The target is a corrinoid adenosyltransferase from the Parcubacteria group.

Target sequence: MLYTGRGDDGTTTLYGGKKRIGKDSKIIGALGSVDETNSFVGWCKAEACEEEMKQVLEAAQQVLFVLQAEIAGSDKTVRVRDVQRMEKDIKKFSAELAPIKGFVLAGETKRAAMLDVARTIARRAERCINKGLNEGELKIGEAALAYLNRLSSLLYVLARVTNVRARKKEKPPKY

Starting binder: GDLEKKRAFFEEELRGVVELMASGEVDRDELMVIGAKHARFAKKNGIDVEEESAELEPRLDEDDAANLRQFAAMTVALQ

The two are predicted to dock like this:
Amino acid sequence: MLYTGRGDDGTTTLYGGKKRIGKDSKIIGALGSVDETNSFVGWCKAEACEEEMKQVLEAAQQVLFVLQAEIAGSDKTVRVRDVQRMEKDIKKFSAELAPIKGFVLAGETKRAAMLDVARTIARRAERCINKGLNEGELKIGEAALAYLNRLSSLLYVLARVTNVRARKKEKPPKY
Amino acid sequence: GDLEKKRAFFEEELRGVVELMASGEVDRDELMVIGAKHARFAKKNGIDVEEESAELEPRLDEDDAANLRQFAAMTVALQ
């Protein structure tokens, strides 16, 4: 068994045994950060009042699972059409907003604040993945990275739309 | 022949993963990496993950069978 040359990825077994730890630590961290993002998007979905937002957030969860599979090394990959669909959603919801001129403070509604938390978590996951890519320890396609980048934009827009639809005025920080 | 040997190897690897799951020393993220490797091996070699799982399952106790079903489902989802 140990000397059979099994595993095309250079391991002695498919499950990797104890020797998988060093190389896979950046992959495990990236998977964890995307899983966390996916879970918070799910929380936002559970609290969403409107079917339209629930459907958009669930679609994001489905693609985030594909992103996790891609990070894990499966043949399943995020596709350009996934990014395009999200970009279409961003454009659609952005049309409900007046131009945003500066920073706004989170917290005018619970649901919007949750979306802002999910946004910051998505941004942290993106930084984690970029670090793994720059260090040569992750391999994912351009569409996968683009999707995660667009997700933080979607969550930003959904947070703003949530407050607008709830008729809550958002406040800038005082200078 | 060659396929028969690869199926026997794959079954032994499934048993190893079930033992790893039973130990409690592997988390979901680690299982996902393991599952991706199993998915690629099965696809490359024409192995049906669901069939291999179904053949092995009756030979395991209930807890190990549950772990096998979970891992097999994950591996299929990663294909």
């Amino acid at each position: 068994m140990l000397y059979t040359g099994r595993g095309d990825d250079g391991t002695t077994t498919l499950y990797g045994g104890k020797k998988r730890i060093g190389k896979d630590s950046k992959i495990i961290g990236a998977l964890g950060s995307v899983d966390e993002t996916n879970s918070f998007v799910g929380w936002c979905k559970a609290e969403a009042c409107e079917e339209e937002m629930k459907q958009v957030l669930e679609a994001a969860q489905q693609v985030l699972f594909v992103l996790q599979a891609e990070i894990a090394g499966s043949d399943k990959t995020v596709r350009v059409r996934d990014v395009q669909r999200m970009e279409k959603d961003i454009k659609k919801f952005s049309a409900e907003l007046a131009p945003i001129k500066g920073f706004v403070l989170a917290g005018e509604t619970k649901r919007a604040a949750m979306l802002d938390v999910a946004r910051t978590i998505a941004r942290r996951a993106e930084r984690c993945i970029n670090k793994g890519l720059n260090e040569g320890e992750l391999k994912i396609g351009e569409a996968a990275l683009a999707y995660l980048n667009r997700l933080s934009s979607l969550l930003y827009v959904l947070a703003r739309v949530t407050n607008v639809r709830a008729r809550k005025k958002e406040k800038p920080p005082k200078y | 022949g060659d396929l028969e040997k690869k199926r026997a190897f794959f079954e032994e690897e499934l048993r190893g993963v079930v033992e790893l799951m039973a130990s409690g020393e592997v988390d979901r993220d680690e299982l996902m990496v393991i599952g991706a490797k199993h998915a690629r091996f099965a696809k490359k070699n024409g192995i049906d993950v669901e069939e291999e799982s179904a053949e092995l399952e009756p030979r395991l106790d209930e807890d190990d069978a549950a772990n096998l079903r979970q891992f097999a489902a994950m591996t299929v989802a990663l294909q």

Every structure and effect described here is computed by modelling the interface, and none is measured.

The first design is E12K/L20I/E30M, and its predicted binding is essentially unaltered. On the binder's second helix, E30 gives up a salt bridge to target R20, and the methionine lies against target I21 and I28 instead. Positions 12 and 20, on the first helix, hardly reach the target either way. New hydrophobic contact may offset the lost charge pair and a few contacts shed elsewhere. The starting binder remains the baseline.

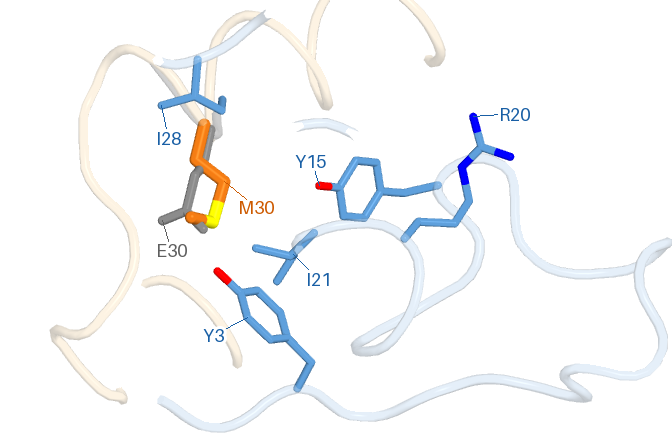
E30M beside target R20, I21 and I28, with the old side chain gray, the new one orange and target residues blue. These views use one predicted model apiece and draw its polar contacts as dashes; the discussion ignores those that don't recur across predictions.

Binding under R28H is predicted to be severely impaired. R28, on the second helix, forms a salt bridge with target D35, and with histidine there the binder has no reliable placement. Histidine is shorter and mostly uncharged, so it probably cannot serve that carboxylate. We keep the arginine.

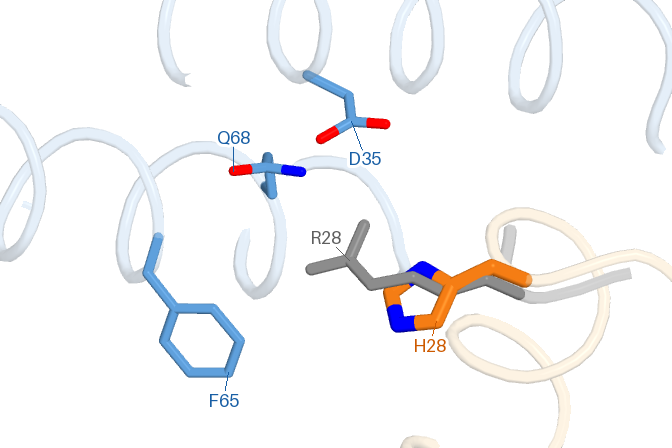
R28H with target D35, F65 and Q68.

The D29F variant should bind more tightly than the baseline. The aspartate sits against target I28 and L31, uncomfortably near the like charge of target D35. Phenylalanine removes that repulsion and spreads across target I28, L31, G32 and D35, which seems to outweigh losing the salt bridge from binder K43 to target D75. This becomes the baseline.

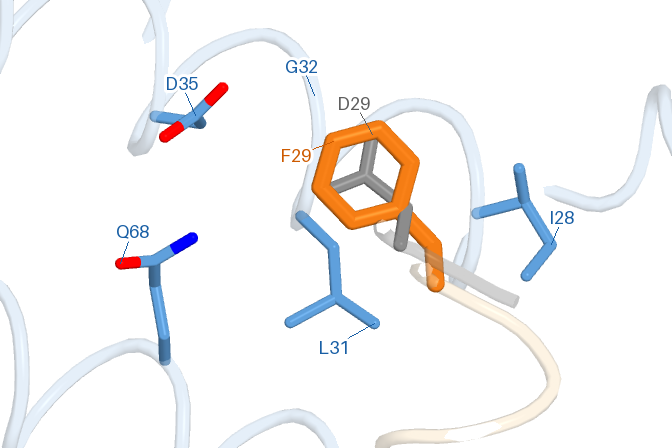
D29F with target I28, L31, G32 and D35.

Relative to that baseline, F9S/G16L/V33F greatly weakens the predicted association, leaving no trustworthy pose. Serine removes the ring that rests on target R6 and L14. The other swaps add bulk, at G16 beside target Y15 and at V33 against target I21 and A72. Lost packing or crowding could each be responsible, and we carry none of them forward.

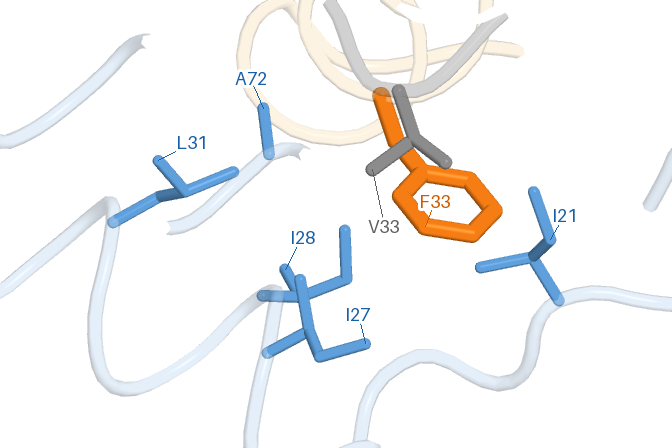
V33F with target I21, I27, I28, L31 and A72.

For E30R/A36D, the model gives much weaker binding and cannot settle on a complex. E30 pairs with target R20, so arginine would turn an attraction into a repulsion. A36 fits against target A72 and S74, where an aspartate would likely be partly buried without a partner. Both are plausible costs, and the baseline stands.

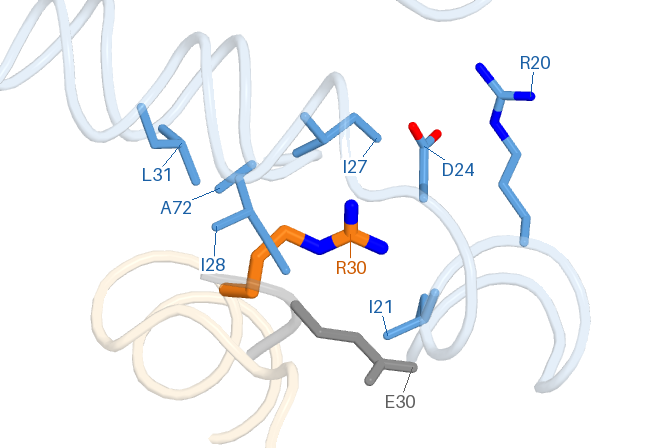
E30R with target R20, I21, D24 and I28.

Binding under K37I/H38F/K43N is predicted to improve. All these swaps lie on the second helix. K37 only grazes target L14, whereas isoleucine packs against both L14 and Y15, and F38 keeps the histidine's contacts with that pair using a less polar ring. N43 merely brushes target D75. Better hydrophobic cover of this target loop is the likely gain, though the swaps aren't tested separately, and it comes even as binder E30 loses its salt bridge to target R20. We adopt the set as the baseline.

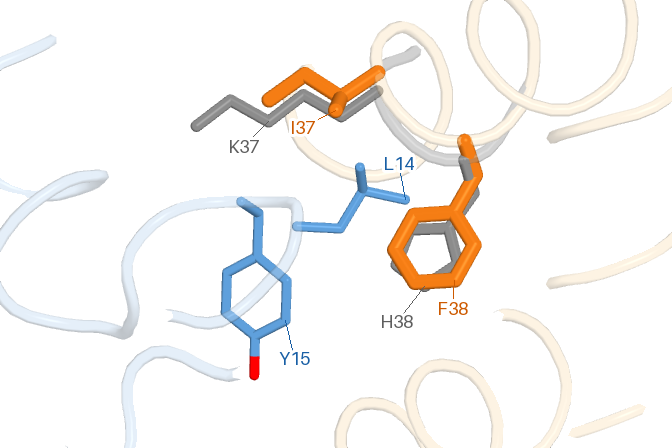
H38F and K37I with target L14 and Y15.

The E13L variant should bind far less tightly than the baseline. E13, on the first helix, lies along target T13 and L14 and hydrogen bonds to the L14 backbone. Leucine could supply packing but not that bond, and the model no longer places the binder with confidence. The loop apparently needs a polar anchor as well as a greasy cover, so E13 stays.

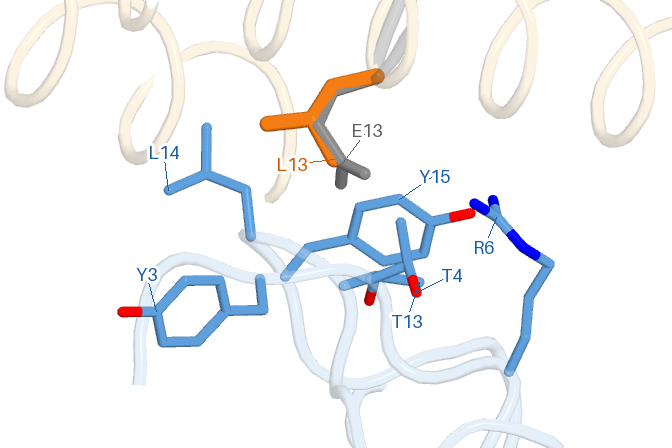
E13L, laid onto the baseline pose, with target R6, T13, L14 and Y15.

Compared with the baseline, F9M/R28Q/A36T weakens the predicted association. M9 loses the phenylalanine's hold on target L14, and Q28 scarcely reaches target D35, giving up the salt bridge. T36 gains a hydrogen bond to the backbone of target A72, but evidently too little to compensate, and we drop the set. The pose does survive without R28, so the histidine's earlier effect may involve shape as well as charge.

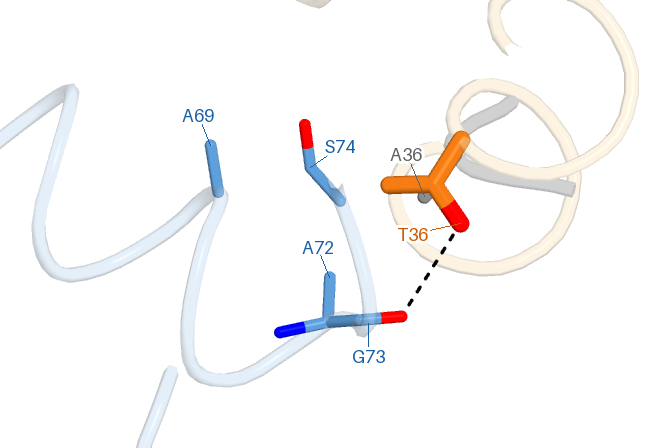
A36T with target A69, A72, G73 and S74.

The calculation for G16S/E30L gives tighter binding. G16 is only just in touch with target Y15, while serine packs against it and hydrogen bonds to it. E30, already without its salt bridge, lies on target I21 and I28, and leucine keeps those contacts with a side chain better suited to them. Since methionine at 30 came in a neutral design, the serine may matter more, but nothing isolates it. Both swaps enter the baseline.

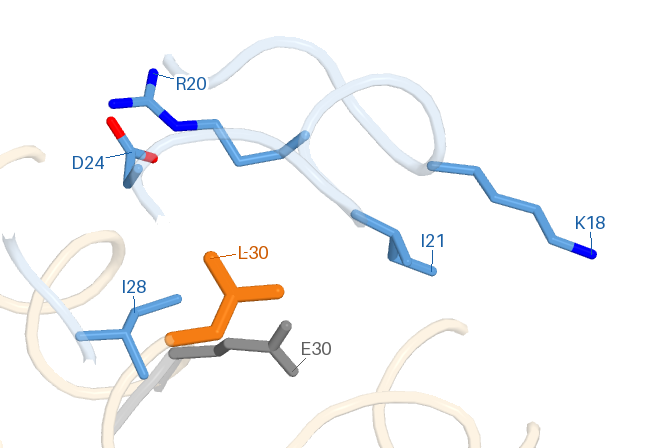
E30L with target R20, I21 and I28.

Binding under S16H/E25A/I37P is expected to be badly impaired. H16 loses the serine's bonds to target Y15. A25, in the loop between the first two helices, loses a salt bridge to target K18 and most of its contact with target I21. P37 still reaches target L14 but not Y15, and proline probably distorts the second helix. The binder shifts, its V17 and F38 also come off target Y15, and we keep the baseline.

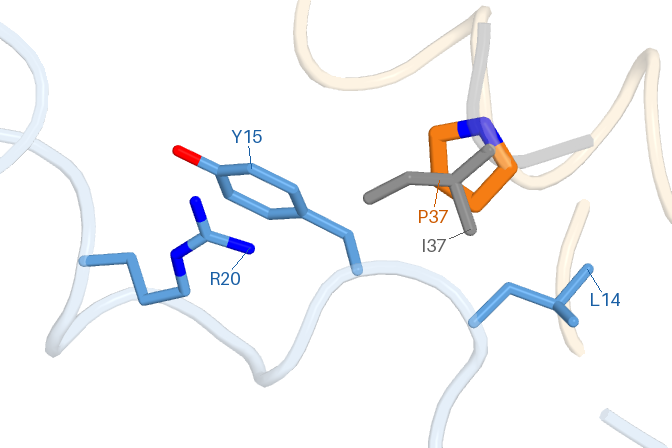
I37P with target L14, Y15 and R20.

The F9L/V17A variant should bind much less tightly than the baseline. F9 covers target T13 and L14, but leucine only skims target T12. A17 trades the valine's packing on target Y15 for a backbone hydrogen bond. Some contacts appear elsewhere, while binder M32 leaves target A72. Trimming both side chains probably loosens the first helix's fit to the loop, and neither swap is kept.

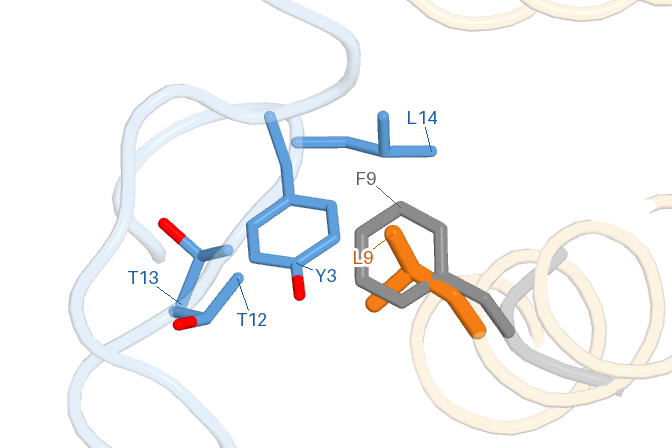
F9L with target T12, T13 and L14.

Relative to the baseline, E25D weakens the modelled association. The charge is the same, but aspartate is a methylene shorter and loses both the salt bridge to target K18 and the packing on target I21. A new salt bridge from binder E12 to target R6 doesn't make up the difference. Reach seems to matter here, so glutamate stays.

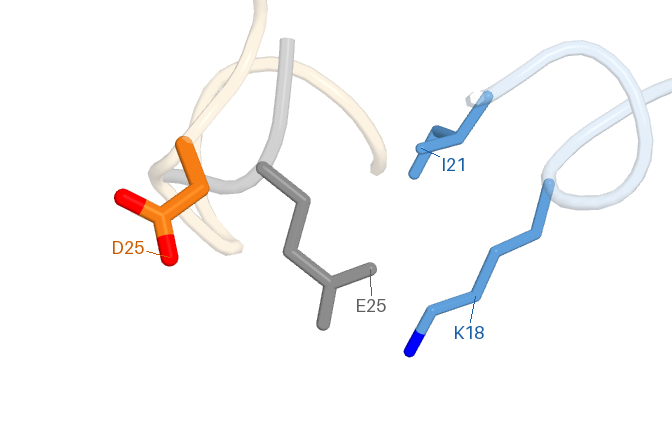
E25D with target K18 and I21.

R15P/I37P is computed to bind far more weakly. Binder R15 has only a marginal contact with target R6, but I37 sits on target L14 and Y15. Neither proline keeps a steady contact, and the binder takes a different pose. Proline lacks the amide hydrogen a helix needs, so I suspect both contact helices are disturbed. The baseline is unchanged.

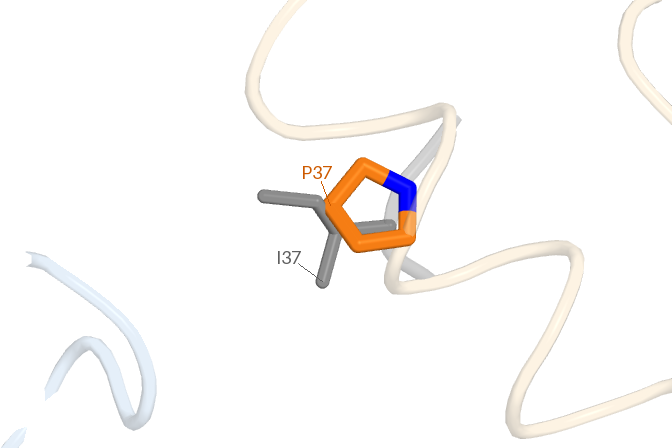
I37P, with the baseline binder laid onto the variant's pose and no target residues drawn.

Binding under F41Y/A77L is predicted to be sharply impaired. F41 rests on target L14, and A77, on the fourth helix, on target F65. In the variant the binder sits differently, with Y41 against target P99 and L77 off the target. The added hydroxyl or the larger leucine may not fit the original site, though these contacts can't say which. We keep neither.

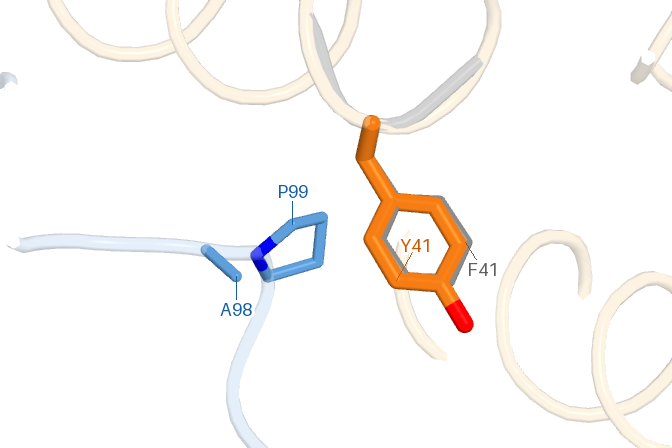
F41Y, with the baseline binder laid onto the variant's pose, beside target A98 and P99.

The L20M/F29M/M32H variant should bind far less tightly than the baseline, and it has no dependable pose. In the baseline, L20 lies on target K18 and I21, F29 spans target I28 to D35, and M32 nestles among target L31, Q68 and A72. Losing the flat ring at 29 and putting a polar one at 32 could both undermine this largely hydrophobic patch. The set is discarded.

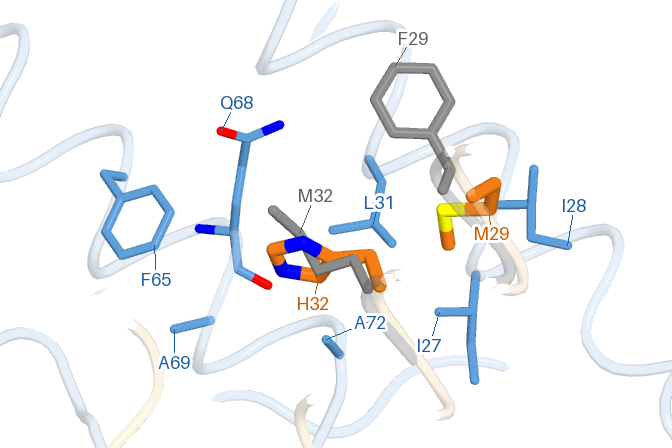
F29M and M32H, laid onto the baseline pose, with target I28, L31, Q68 and A72.

Against the baseline, E12F/F29Y weakens the predicted association. F12 loses the backbone hydrogen bond that E12 makes to target R6. The binder also relocates, taking Y29 from the phenylalanine's site to target E87, I90, R150 and S153. The original site may have no room for a hydroxyl, but with both swaps and a new pose that is only a guess. The baseline holds.

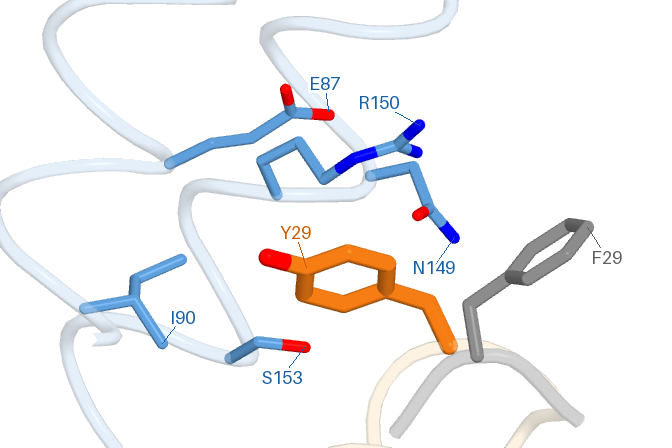
F29Y, with the baseline binder laid onto the variant's pose, among target E87, I90, R150 and S153.

For M32W, computed binding is much weaker, with no credible placement. Methionine can bend into the space between target L31, Q68 and A72, where a rigid indole is probably too large. The earlier design with histidine here also lost its pose, consistent with a site that dislikes rings. M32 stays.

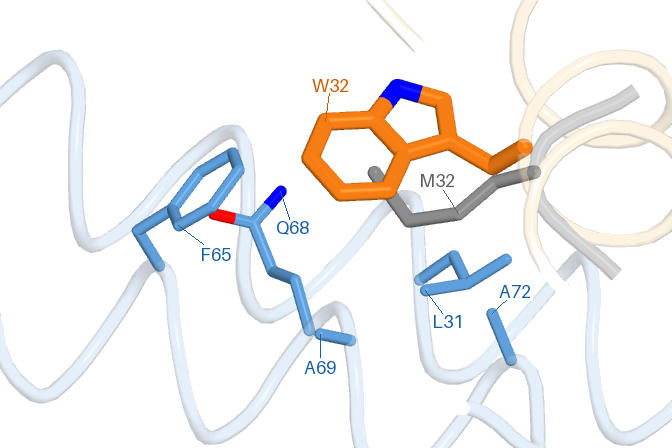
M32W with target L31, F65, Q68 and A72.

Binding under E19Q/F29I/F38Y is predicted to be heavily impaired. Q19, on the first helix, loses the glutamate's salt bridge to target R6. I29 and Y38 touch the same target residues as the phenylalanines they replace, although binder S16 loosens on target Y15 and binder L30 leaves target I28. These losses may contribute, but they don't clearly explain so large a drop. We leave these swaps out.

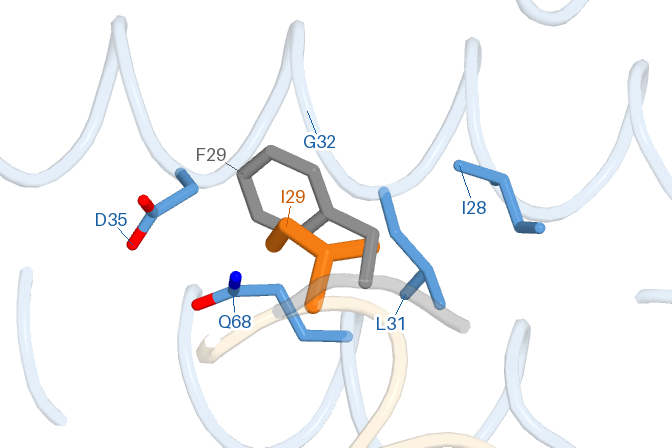
F29I with target I28, L31, G32 and D35.

The best design overall is therefore G16S/D29F/E30L/K37I/H38F/K43N. It has a confidently modelled interface and is predicted to bind far better than the starting binder.

Final binder: GDLEKKRAFFEEELRSVVELMASGEVDRFLLMVIGAIFARFANKNGIDVEEESAELEPRLDEDDAANLRQFAAMTVALQ

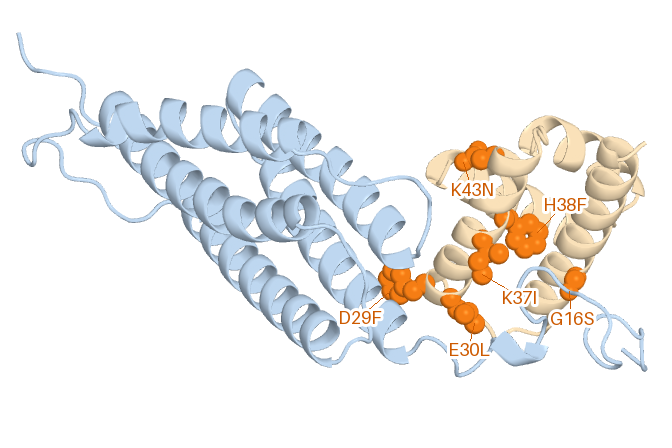
The final complex, with the target pale blue, the binder pale orange and side chains that differ from the start as orange spheres.

The predictions favor a binder that covers two hydrophobic areas of this target and pins their edges with polar contacts. At the target's L14 and Y15 loop, they favor nonpolar binder residues F9, V17, I37, F38 and F41, with E13 bonding to the backbone and a small polar S16 against target Y15. Over target I21, I28, L31 and A72, they favor an aromatic F29, an aliphatic L30 and a flexible M32, with small residues retained at 36 and 77 nearby. Around the edges, the binder does best with arginine at 28 for target D35 and a full-length glutamate at 25 for target K18, and perhaps E19 for target R6.

The clearest things to avoid, from single swaps, are an acid at 29 beside target D35, histidine at 28, leucine at 13, a shortened acid at 25 and a bulky ring at 32. Combined swaps add more tentative warnings against prolines in the contact helices, smaller residues at 9 and 17, and tyrosine in place of the interface phenylalanines.